The target was a nuclear transport factor 2 family protein from an unclassified Marinobacter.

Target sequence: MTVHSFNGHDATTNQQLSLLQEFMNLFNTIQAKRIGPLDAVYHPDVKFQDPFVTIQTRPELARYLEAAYHNVLSCRFQFGDPVLSGNAAYLPWLMTVCHKRLRGGDPIVVEGVSYLRDCDGRIIWHRDYFDAGQLVYENIPVLGAVVRWLRRHAG

Starting minibinder sequence: SDDEDEELSEEIKKQLPQLEETAKEFIAALGGASDDPDDKAFFADVAKELRKAIEQLKEDEREGPNLHFTRAMVRILIGILQPLIAALRRIQ

The two are predicted to dock like this:
Amino acid sequence: MTVHSFNGHDATTNQQLSLLQEFMNLFNTIQAKRIGPLDAVYHPDVKFQDPFVTIQTRPELARYLEAAYHNVLSCRFQFGDPVLSGNAAYLPWLMTVCHKRLRGGDPIVVEGVSYLRDCDGRIIWHRDYFDAGQLVYENIPVLGAVVRWLRRHAG
Amino acid sequence: SDDEDEELSEEIKKQLPQLEETAKEFIAALGGASDDPDDKAFFADVAKELRKAIEQLKEDEREGPNLHFTRAMVRILIGILQPLIAALRRIQ
Repeated sequence: MTVHSFNGHDATTNQQLSLLQEFMNLFNTIQAKRIGPLDAVYHPDVKFQDPFVTIQTRPELARYLEAAYHNVLSCRFQFGDPVLSGNAAYLPWLMTVCHKRLRGGDPIVVEGVSYLRDCDGRIIWHRDYFDAGQLVYENIPVLGAVVRWLRRHAG
Repeated sequence: SDDEDEELSEEIKKQLPQLEETAKEFIAALGGASDDPDDKAFFADVAKELRKAIEQLKEDEREGPNLHFTRAMVRILIGILQPLIAALRRIQ
């Protein structure tokens, strides 16, 4: 055994990875009307952003997530390997979601990345990056068909 | 908050007429893009599905729990349709 604790880098990295595990567990157990307690994962002063909204504070984030998941029938994330830099993490994911109002509840696959910063062992900044235009095309598939028709007839 | 929701709802209500007019323009441009009967059948299906989607967005504005999502969908749909109108007109 040769691992030394002088390298505070290893202890800090393990704390970040443990927090990321809690984050991943939260989002893979979230369901409509049962968002679950956010306080183990998020700092009270968290800022959150996605392509639709910017949210300030943990109570407001809870409200937003409750609204966002209201019509979700199922949601599952396959998380990739995080990239860590200082107090920041880039966590890629593939989300498979069934939503009552999108494609009649058929599964939609969305690829994205969560940019996370931690403070005092909790996430204080969370930004999701994904293609919001993809959701329109998934919800109205005939638009993709028109694009494909145009490609065959453009010239 | 209730105030934020009301403001979002009013924002969406102001944008829905633009979406409806853009969709009408798109359907007209699509219908003029080909005289082939198979294409005409496809265009009719596109028009039907687009109108259905717009009616759903109108319902979501009135009753949906996530007005941020609804506002985004309306804005993005306008933004998708406008370049498609231009492309359809270019091939005519």

All structures and binding effects described here were predicted by computation, not measured.

## Mutant 1: positions 68, 72 and 76

Binding by the p.His68Asp/p.Ala72Gly/p.Ile76Glu variant was predicted to surpass that of the starting design, making it the incumbent. All three replacements lay in binder helix 3. Asp68 kept the histidine's contact with target Val53, while Gly72 only grazed target Phe52, against which alanine had rested. Glu76 retained target Ala132 but gave up target Val136, which binder Leu77 picked up. A charged side chain may have suited position 76, but the contacts did not explain the gain, and no single replacement could be credited.

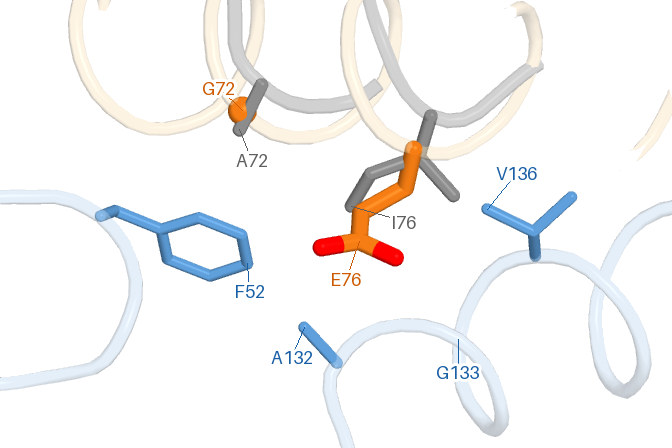
Binder p.Ile76Glu and p.Ala72Gly near target Phe52, Ala132 and Val136, with old side chains gray, new ones orange and target residues blue. Each close-up shows one of several predicted models, with close polar atoms joined by dashes; a bond that most other predictions lack is treated as absent in the text.

## Mutant 2: positions 42 and 73

Modeling suggested that, upon p.Phe42Leu/p.Met73Phe, the binder lost affinity for the target. In helix 2, Phe42 had lain against target Ala145, Val146 and Trp149; the smaller leucine lost Val146 and only brushed the others. In helix 3, Phe73 kept target Val136 but exchanged Leu135 for Asn139 and Ile140. Either thinner hydrophobic packing at 42 or a rigid ring replacing flexible methionine could have been responsible.

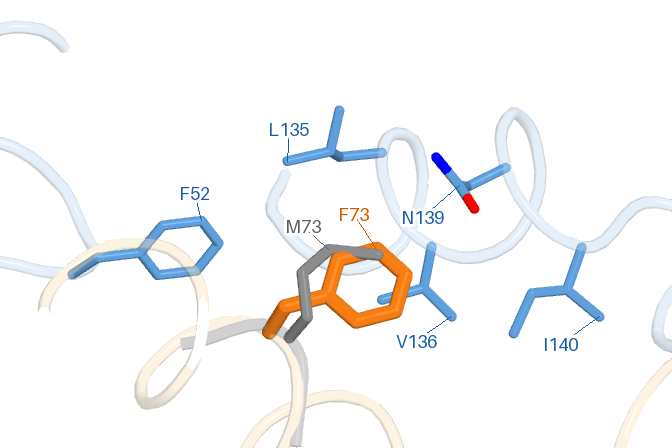
Binder p.Met73Phe beside target Leu135, Val136, Asn139 and Ile140.

## Mutant 3: positions 66 and 68

With p.Asn66Asp/p.Asp68His in place, the binder plausibly bound the target better, according to the prediction, and this mutant became the incumbent. Asp66, in the loop before helix 3, added target Ala68 to the asparagine's contact with Ala67. The restored His68 reached target Tyr64 as well as Val53. Nearby, the backbone of binder Gly64 formed a hydrogen bond to target Arg101, and binder Arg71 formed one to the backbone of target Phe52. Aspartate often stabilizes the start of a helix, so it may have helped seat this region.

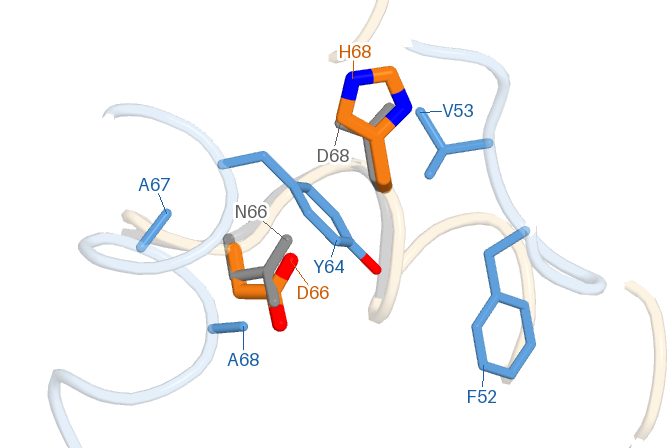
Binder p.Asp68His and p.Asn66Asp with target Val53, Tyr64, Ala67 and Ala68.

## Mutant 4: positions 65, 68 and 91

Here p.Pro65Asp/p.His68Asp/p.Ile91Val kept predicted binding steady, and the incumbent stayed. In the loop, Asp65 retained the proline's contact with target His70, lost Ala67, and gained a hydrogen bond to Asn71 and a salt bridge with Arg101. Binder Asp68 and Val91 kept their predecessors' partners. However, the bond from binder Gly64 to target Arg101 disappeared, as did binder Asp66's contact with target Ala68, so gains and losses may have cancelled.

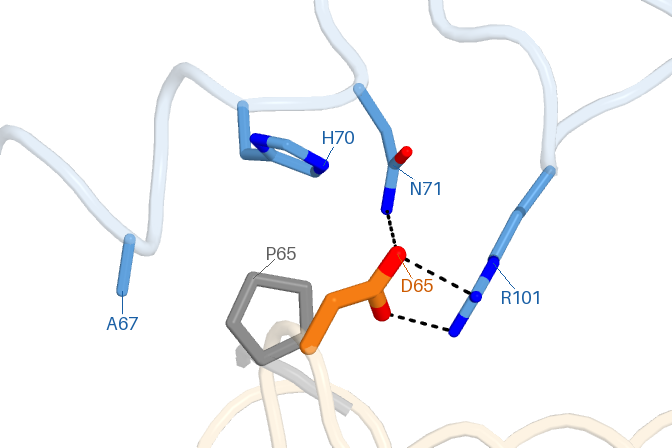
Binder p.Pro65Asp among target Ala67, His70, Asn71 and Arg101.

## Mutant 5: positions 43 and 66

Predicted binding to the target, given p.Phe43His/p.Asp66Leu, dropped sharply. His43 in helix 2 still met target Trp149, though with a more polar ring than phenylalanine's. Leu66 left target Ala67 and Ala68 and only skimmed Asn71 and His99, and the Gly64 hydrogen bond was lost. The binder's loop may have needed a short polar residue, although His43 could also have contributed.

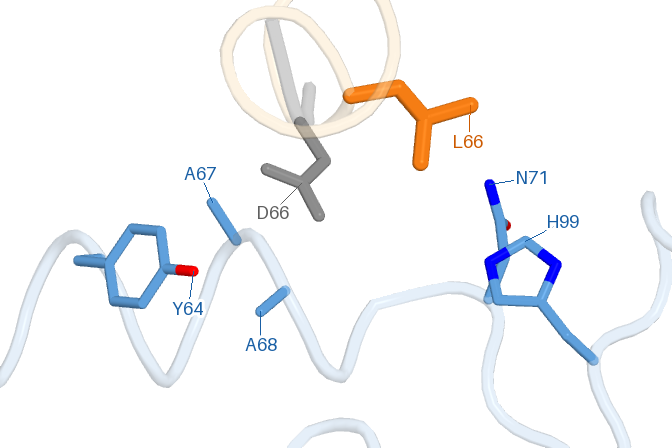
Binder p.Asp66Leu near target Ala67, Ala68, Asn71 and His99.

## Mutant 6: positions 27 and 68

Taken as a whole, the p.Ile27Leu/p.His68Asp variant was expected to bind about as tightly as the incumbent, which was kept. Position 27 in helix 1 made no lasting target contact with either side chain. Asp68 held target Val53 but lost Tyr64. The histidine therefore seemed dispensable, pointing indirectly to Asp66 as the more useful replacement in mutant 3.

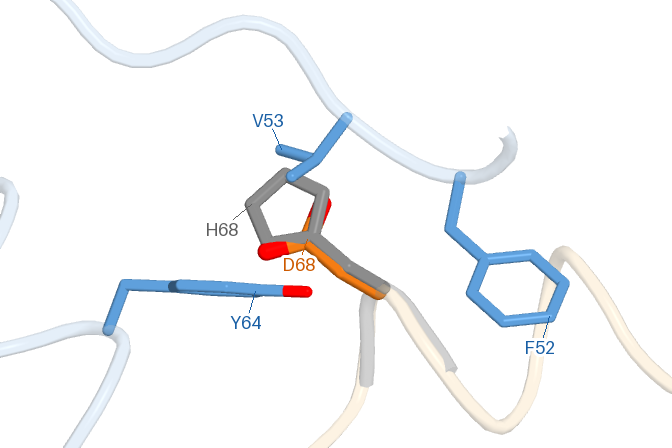
Binder p.His68Asp beside target Val53 and Tyr64.

## Mutant 7: positions 68 and 91

Computed binding by the p.His68Asp/p.Ile91Val variant resembled that of the incumbent, and neither replacement was carried forward. This time Asp68 preserved contact with both target Val53 and Tyr64. At the end of helix 3, Val91 kept target Trp149 and added Ala154, while binder Leu88 also reached Trp149. A slightly smaller branched hydrophobic residue apparently served equally well.

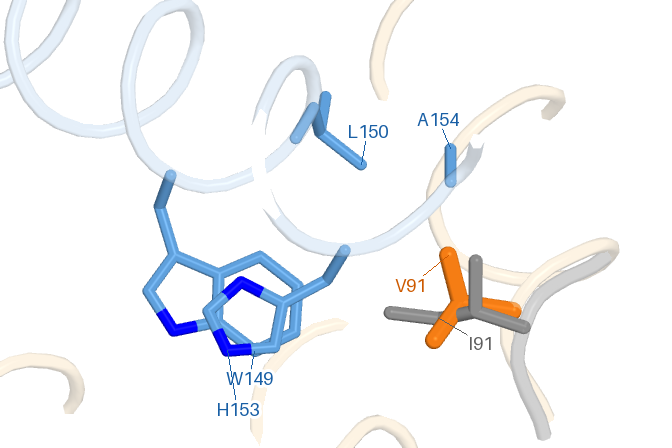
Binder p.Ile91Val near target Trp149 and Ala154.

## Mutant 8: positions 10, 14 and 88

Modeling suggested that, upon p.Glu10Ala/p.Lys14Glu/p.Leu88Ala, the binder retained its affinity, leaving the incumbent in place. Positions 10 and 14 in helix 1 stayed off the interface. In helix 3, shortening Leu88 nearly removed its contact with target Leu150, and binder Ala87 lost that partner too. Binder Leu84 and Ile91 met Leu150 instead, which may have compensated.

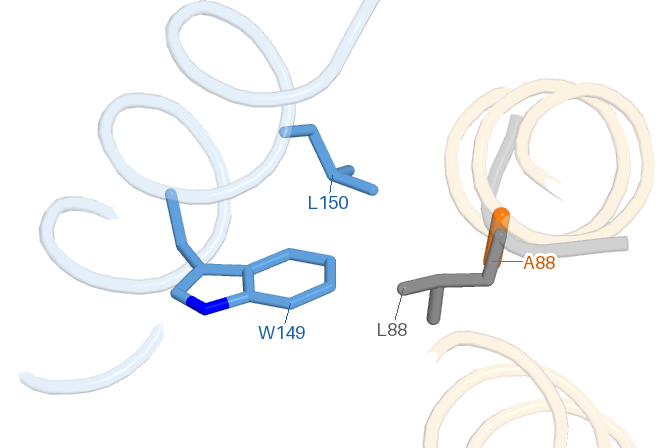
Binder p.Leu88Ala beside target Trp149 and Leu150.

## Mutant 9: positions 34, 43 and 63

With p.Ser34Asp/p.Phe43Leu/p.Glu63Pro in place, the modeled binder plausibly bound the target far worse. Ser34, in the loop after helix 1, and Phe43 had both touched target Trp149; neither successor did so consistently. Pro63, at the end of helix 2, lost a faint contact with target Arg101. Binder Gly64 also lost its hydrogen bond, and Asp66 shifted from target Ala67 and Ala68 to Asn71. Uncovering the tryptophan and distorting the loop with proline were both possible causes.

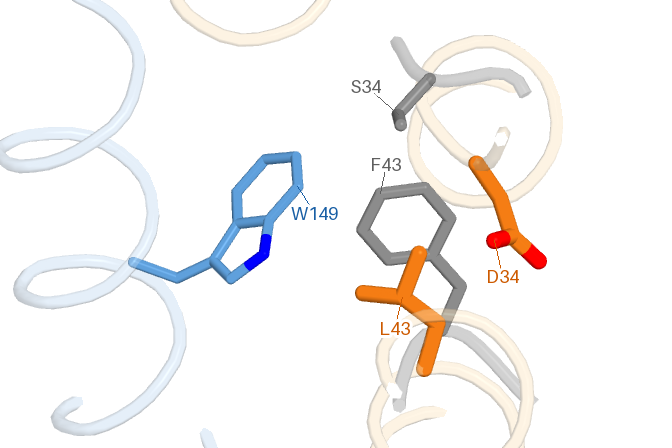
Binder p.Phe43Leu and p.Ser34Asp around target Trp149.

## Mutant 10: positions 65 and 91

Here p.Pro65Asp/p.Ile91Val left predicted binding level, and the incumbent stood. Asp65 again gave up target Ala67 for a hydrogen bond to Asn71 and a salt bridge with Arg101, while Val91 touched target Trp149 and Ala154. The binder again lost the Gly64 bond and Asp66's contact with target Ala68. An exposed salt bridge competes with water, which may explain why adding one brought no net benefit.

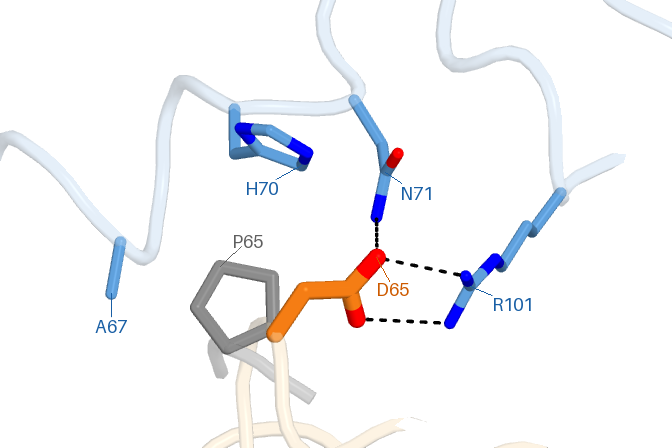
Binder p.Pro65Asp facing target His70, Asn71 and Arg101.

## Mutant 11: positions 69 and 80

Binding to the target, given p.Phe69Gln/p.Ile80Phe, fell steeply in the prediction. Phe69 in helix 3 had nestled against target Phe52 and Leu102, whereas polar glutamine made only glancing contact with them and with His99. Phe80, in the same helix, kept target Val136 and Tyr137 and added Leu143; the binder's Gly64 bond was lost. Removing an aromatic ring from a hydrophobic site was a likely cost, though crowding at 80 could not be excluded.

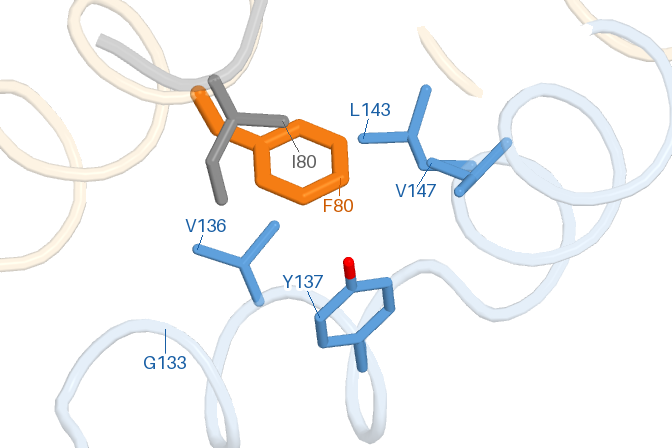
Binder p.Ile80Phe among target Val136, Tyr137 and Leu143.

## Mutant 12: positions 39, 76 and 91

On the prediction, the p.Asp39Ser/p.Glu76Ser/p.Ile91Val variant might well bind less tightly than the incumbent. Ser39 in helix 2 preserved the aspartate's hydrogen bond and contact with target Trp149. Ser76 only grazed target Ala132, which glutamate had reached, and Val136. Val91 again met target Trp149 and Ala154, and the Gly64 bond was absent. Since Val91 had been tolerated before, suspicion fell on the serines, each of which removed a negative charge and is a modest helix former.

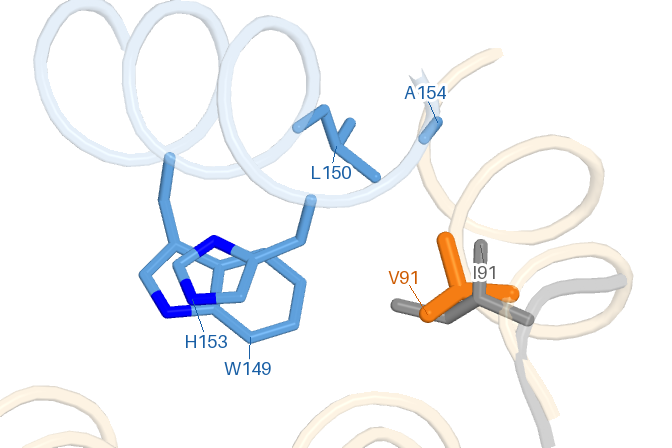
Binder p.Ile91Val with target Trp149, Leu150 and Ala154.

## Mutant 13: positions 61, 65 and 91

Predicted binding by the p.Glu61Tyr/p.Pro65Glu/p.Ile91Val variant resembled that of the incumbent, which remained. Position 61 in helix 2 stayed clear of the target. Glu65 kept target His70 but lost Ala67, without forming the aspartate's polar bonds, and Val91 touched target Trp149 and His153. The binder's Gly64 bond vanished once more, suggesting that it was not essential in itself.

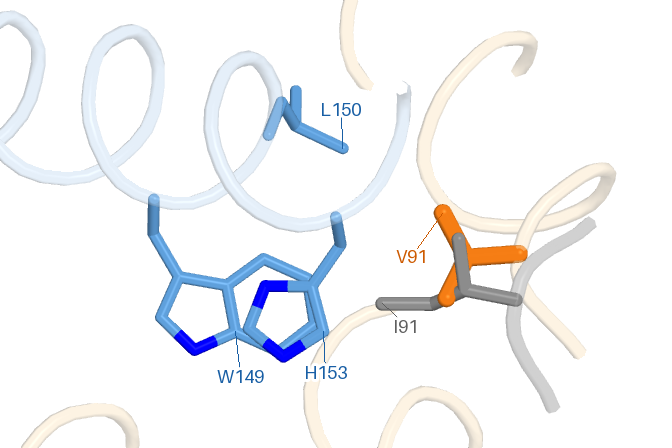
Binder p.Ile91Val beside target Trp149 and His153.

## Mutant 14: positions 2 and 68

Modeling suggested that, upon p.Asp2Glu/p.His68Asp, the binder retained its affinity, so the incumbent was unchanged. Position 2, at the start of helix 1, engaged the target neither before nor after. Asp68 kept target Val53 and lost Tyr64, reinforcing the inference that the tyrosine contact contributed little.

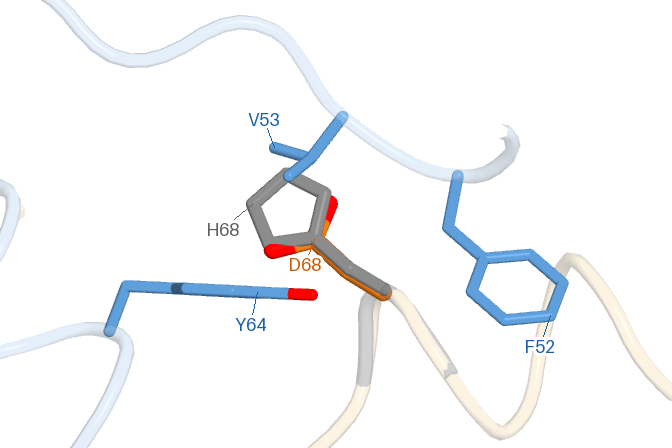
Binder p.His68Asp near target Phe52, Val53 and Tyr64.

## Mutant 15: positions 64 and 77

With p.Gly64Pro/p.Leu77Ile in place, the binder was predicted to bind the target worse. In the loop, Pro64 touched target His70 instead of bonding to Arg101, and binder Pro65 lost target Ala67 and His70. In helix 3, Ile77 kept target Ile140 and added Val136. A new salt bridge between binder Glu63 and target Lys100 did not rescue the mutant. Proline cannot adopt many of glycine's backbone conformations and may have reshaped the loop, although the effect of Ile77 was not isolated.

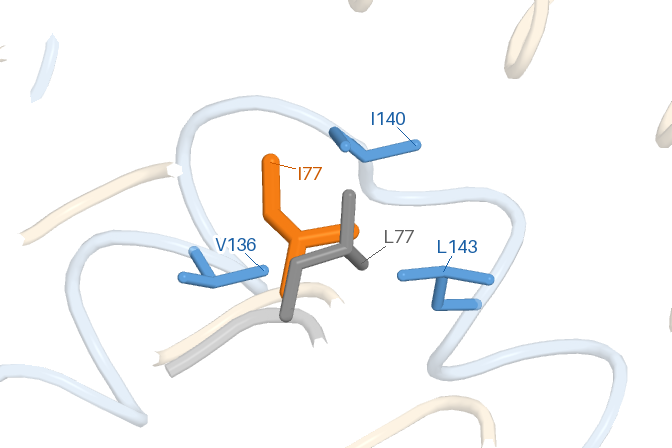
Binder p.Leu77Ile with target Val136, Ile140 and Leu143.

## Mutant 16: positions 63, 66 and 71

Here p.Glu63Ile/p.Asp66Asn/p.Arg71Met greatly lowered predicted binding. Ile63, like glutamate, scarcely reached target Arg101. Asn66 kept target Ala67 but lost Ala68, and the Gly64 bond disappeared. In helix 3, Met71 could not reproduce arginine's hydrogen bond to the backbone of target Phe52 and left the interface. The replacements undid much of what mutant 3 had gained in contacts, but their separate costs were unknown.

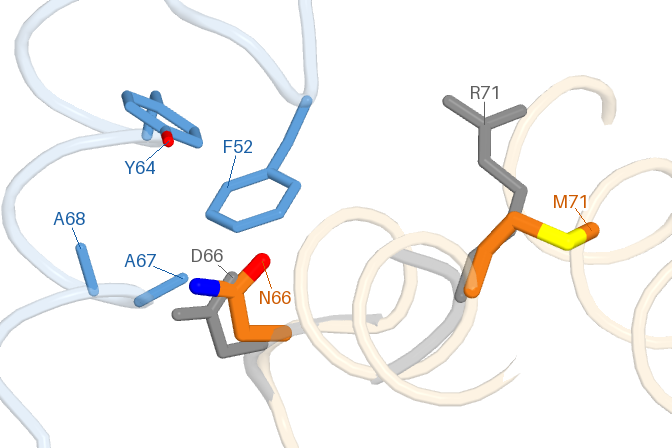
Binder p.Asp66Asn and p.Arg71Met near target Phe52, Ala67 and Ala68.

## Mutant 17: positions 30, 42 and 56

Computed binding to the target, given p.Leu30Ile/p.Phe42Tyr/p.Gln56Trp, dropped substantially. Ile30 in helix 1 nearly lost the leucine's contact with target Val146. Tyr42 kept target Ala145 but lost Val146 and Trp149, perhaps because its hydroxyl fitted poorly in a nonpolar site. Trp56 in helix 2 added target Leu102 to the glutamine's contact with Arg101, whose salt bridge passed from binder Asp60 to Glu59 as the Gly64 bond broke. Weaker packing around target Val146 was a plausible cause, as in mutant 2.

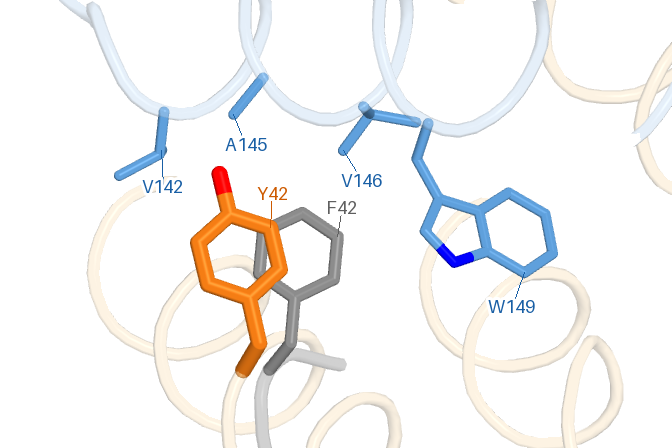
Binder p.Phe42Tyr near target Ala145, Val146 and Trp149.

## What the predictions favored

The best design overall was mutant 3, which differed from the start by p.Asn66Asp/p.Ala72Gly/p.Ile76Glu and had a confidently predicted interface.

Final sequence: SDDEDEELSEEIKKQLPQLEETAKEFIAALGGASDDPDDKAFFADVAKELRKAIEQLKEDEREGPDLHFTRGMVRELIGILQPLIAALRRIQ

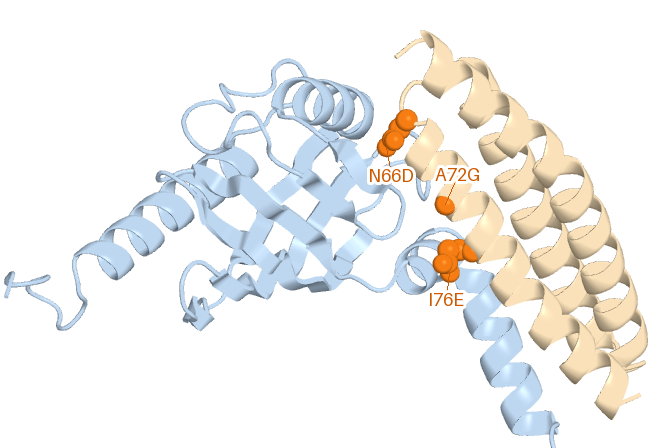
The whole final complex, with the target pale blue, the binder pale orange and side chains that differ from the start as orange spheres.

The predictions favored hydrophobic coverage of the target surface running from Val136 to Leu150. Binder Phe26, Leu30, Phe42 and Val46 surrounded target Val146, while Phe42 and Phe43 lay against target Trp149, which also bonded to binder Asp39. Binder Met73, Leu77 and Ile80 covered target Val136, Tyr137 and Ile140, and binder Phe69 supplied an aromatic ring for target Phe52 and Leu102.

Around the binder's loop, the favored chemistry was polar: Asp60 paired with target Arg101, flexible Gly64, short acidic Asp66, and Arg71 bonded to the target backbone. Glutamate at 76 also belonged to the best combination. Binder positions 65, 68, 88 and 91 tolerated the alternatives tried, as did the noncontacting positions 2, 10, 14, 27 and 61.

The changes to avoid, all judged from combined replacements, were smaller or more polar side chains at binder positions 42, 43 and 69, proline at 63 or 64, and loss of Asp66 or Arg71. Extra bulk or a new salt bridge did not raise predicted binding when established contacts were lost alongside it.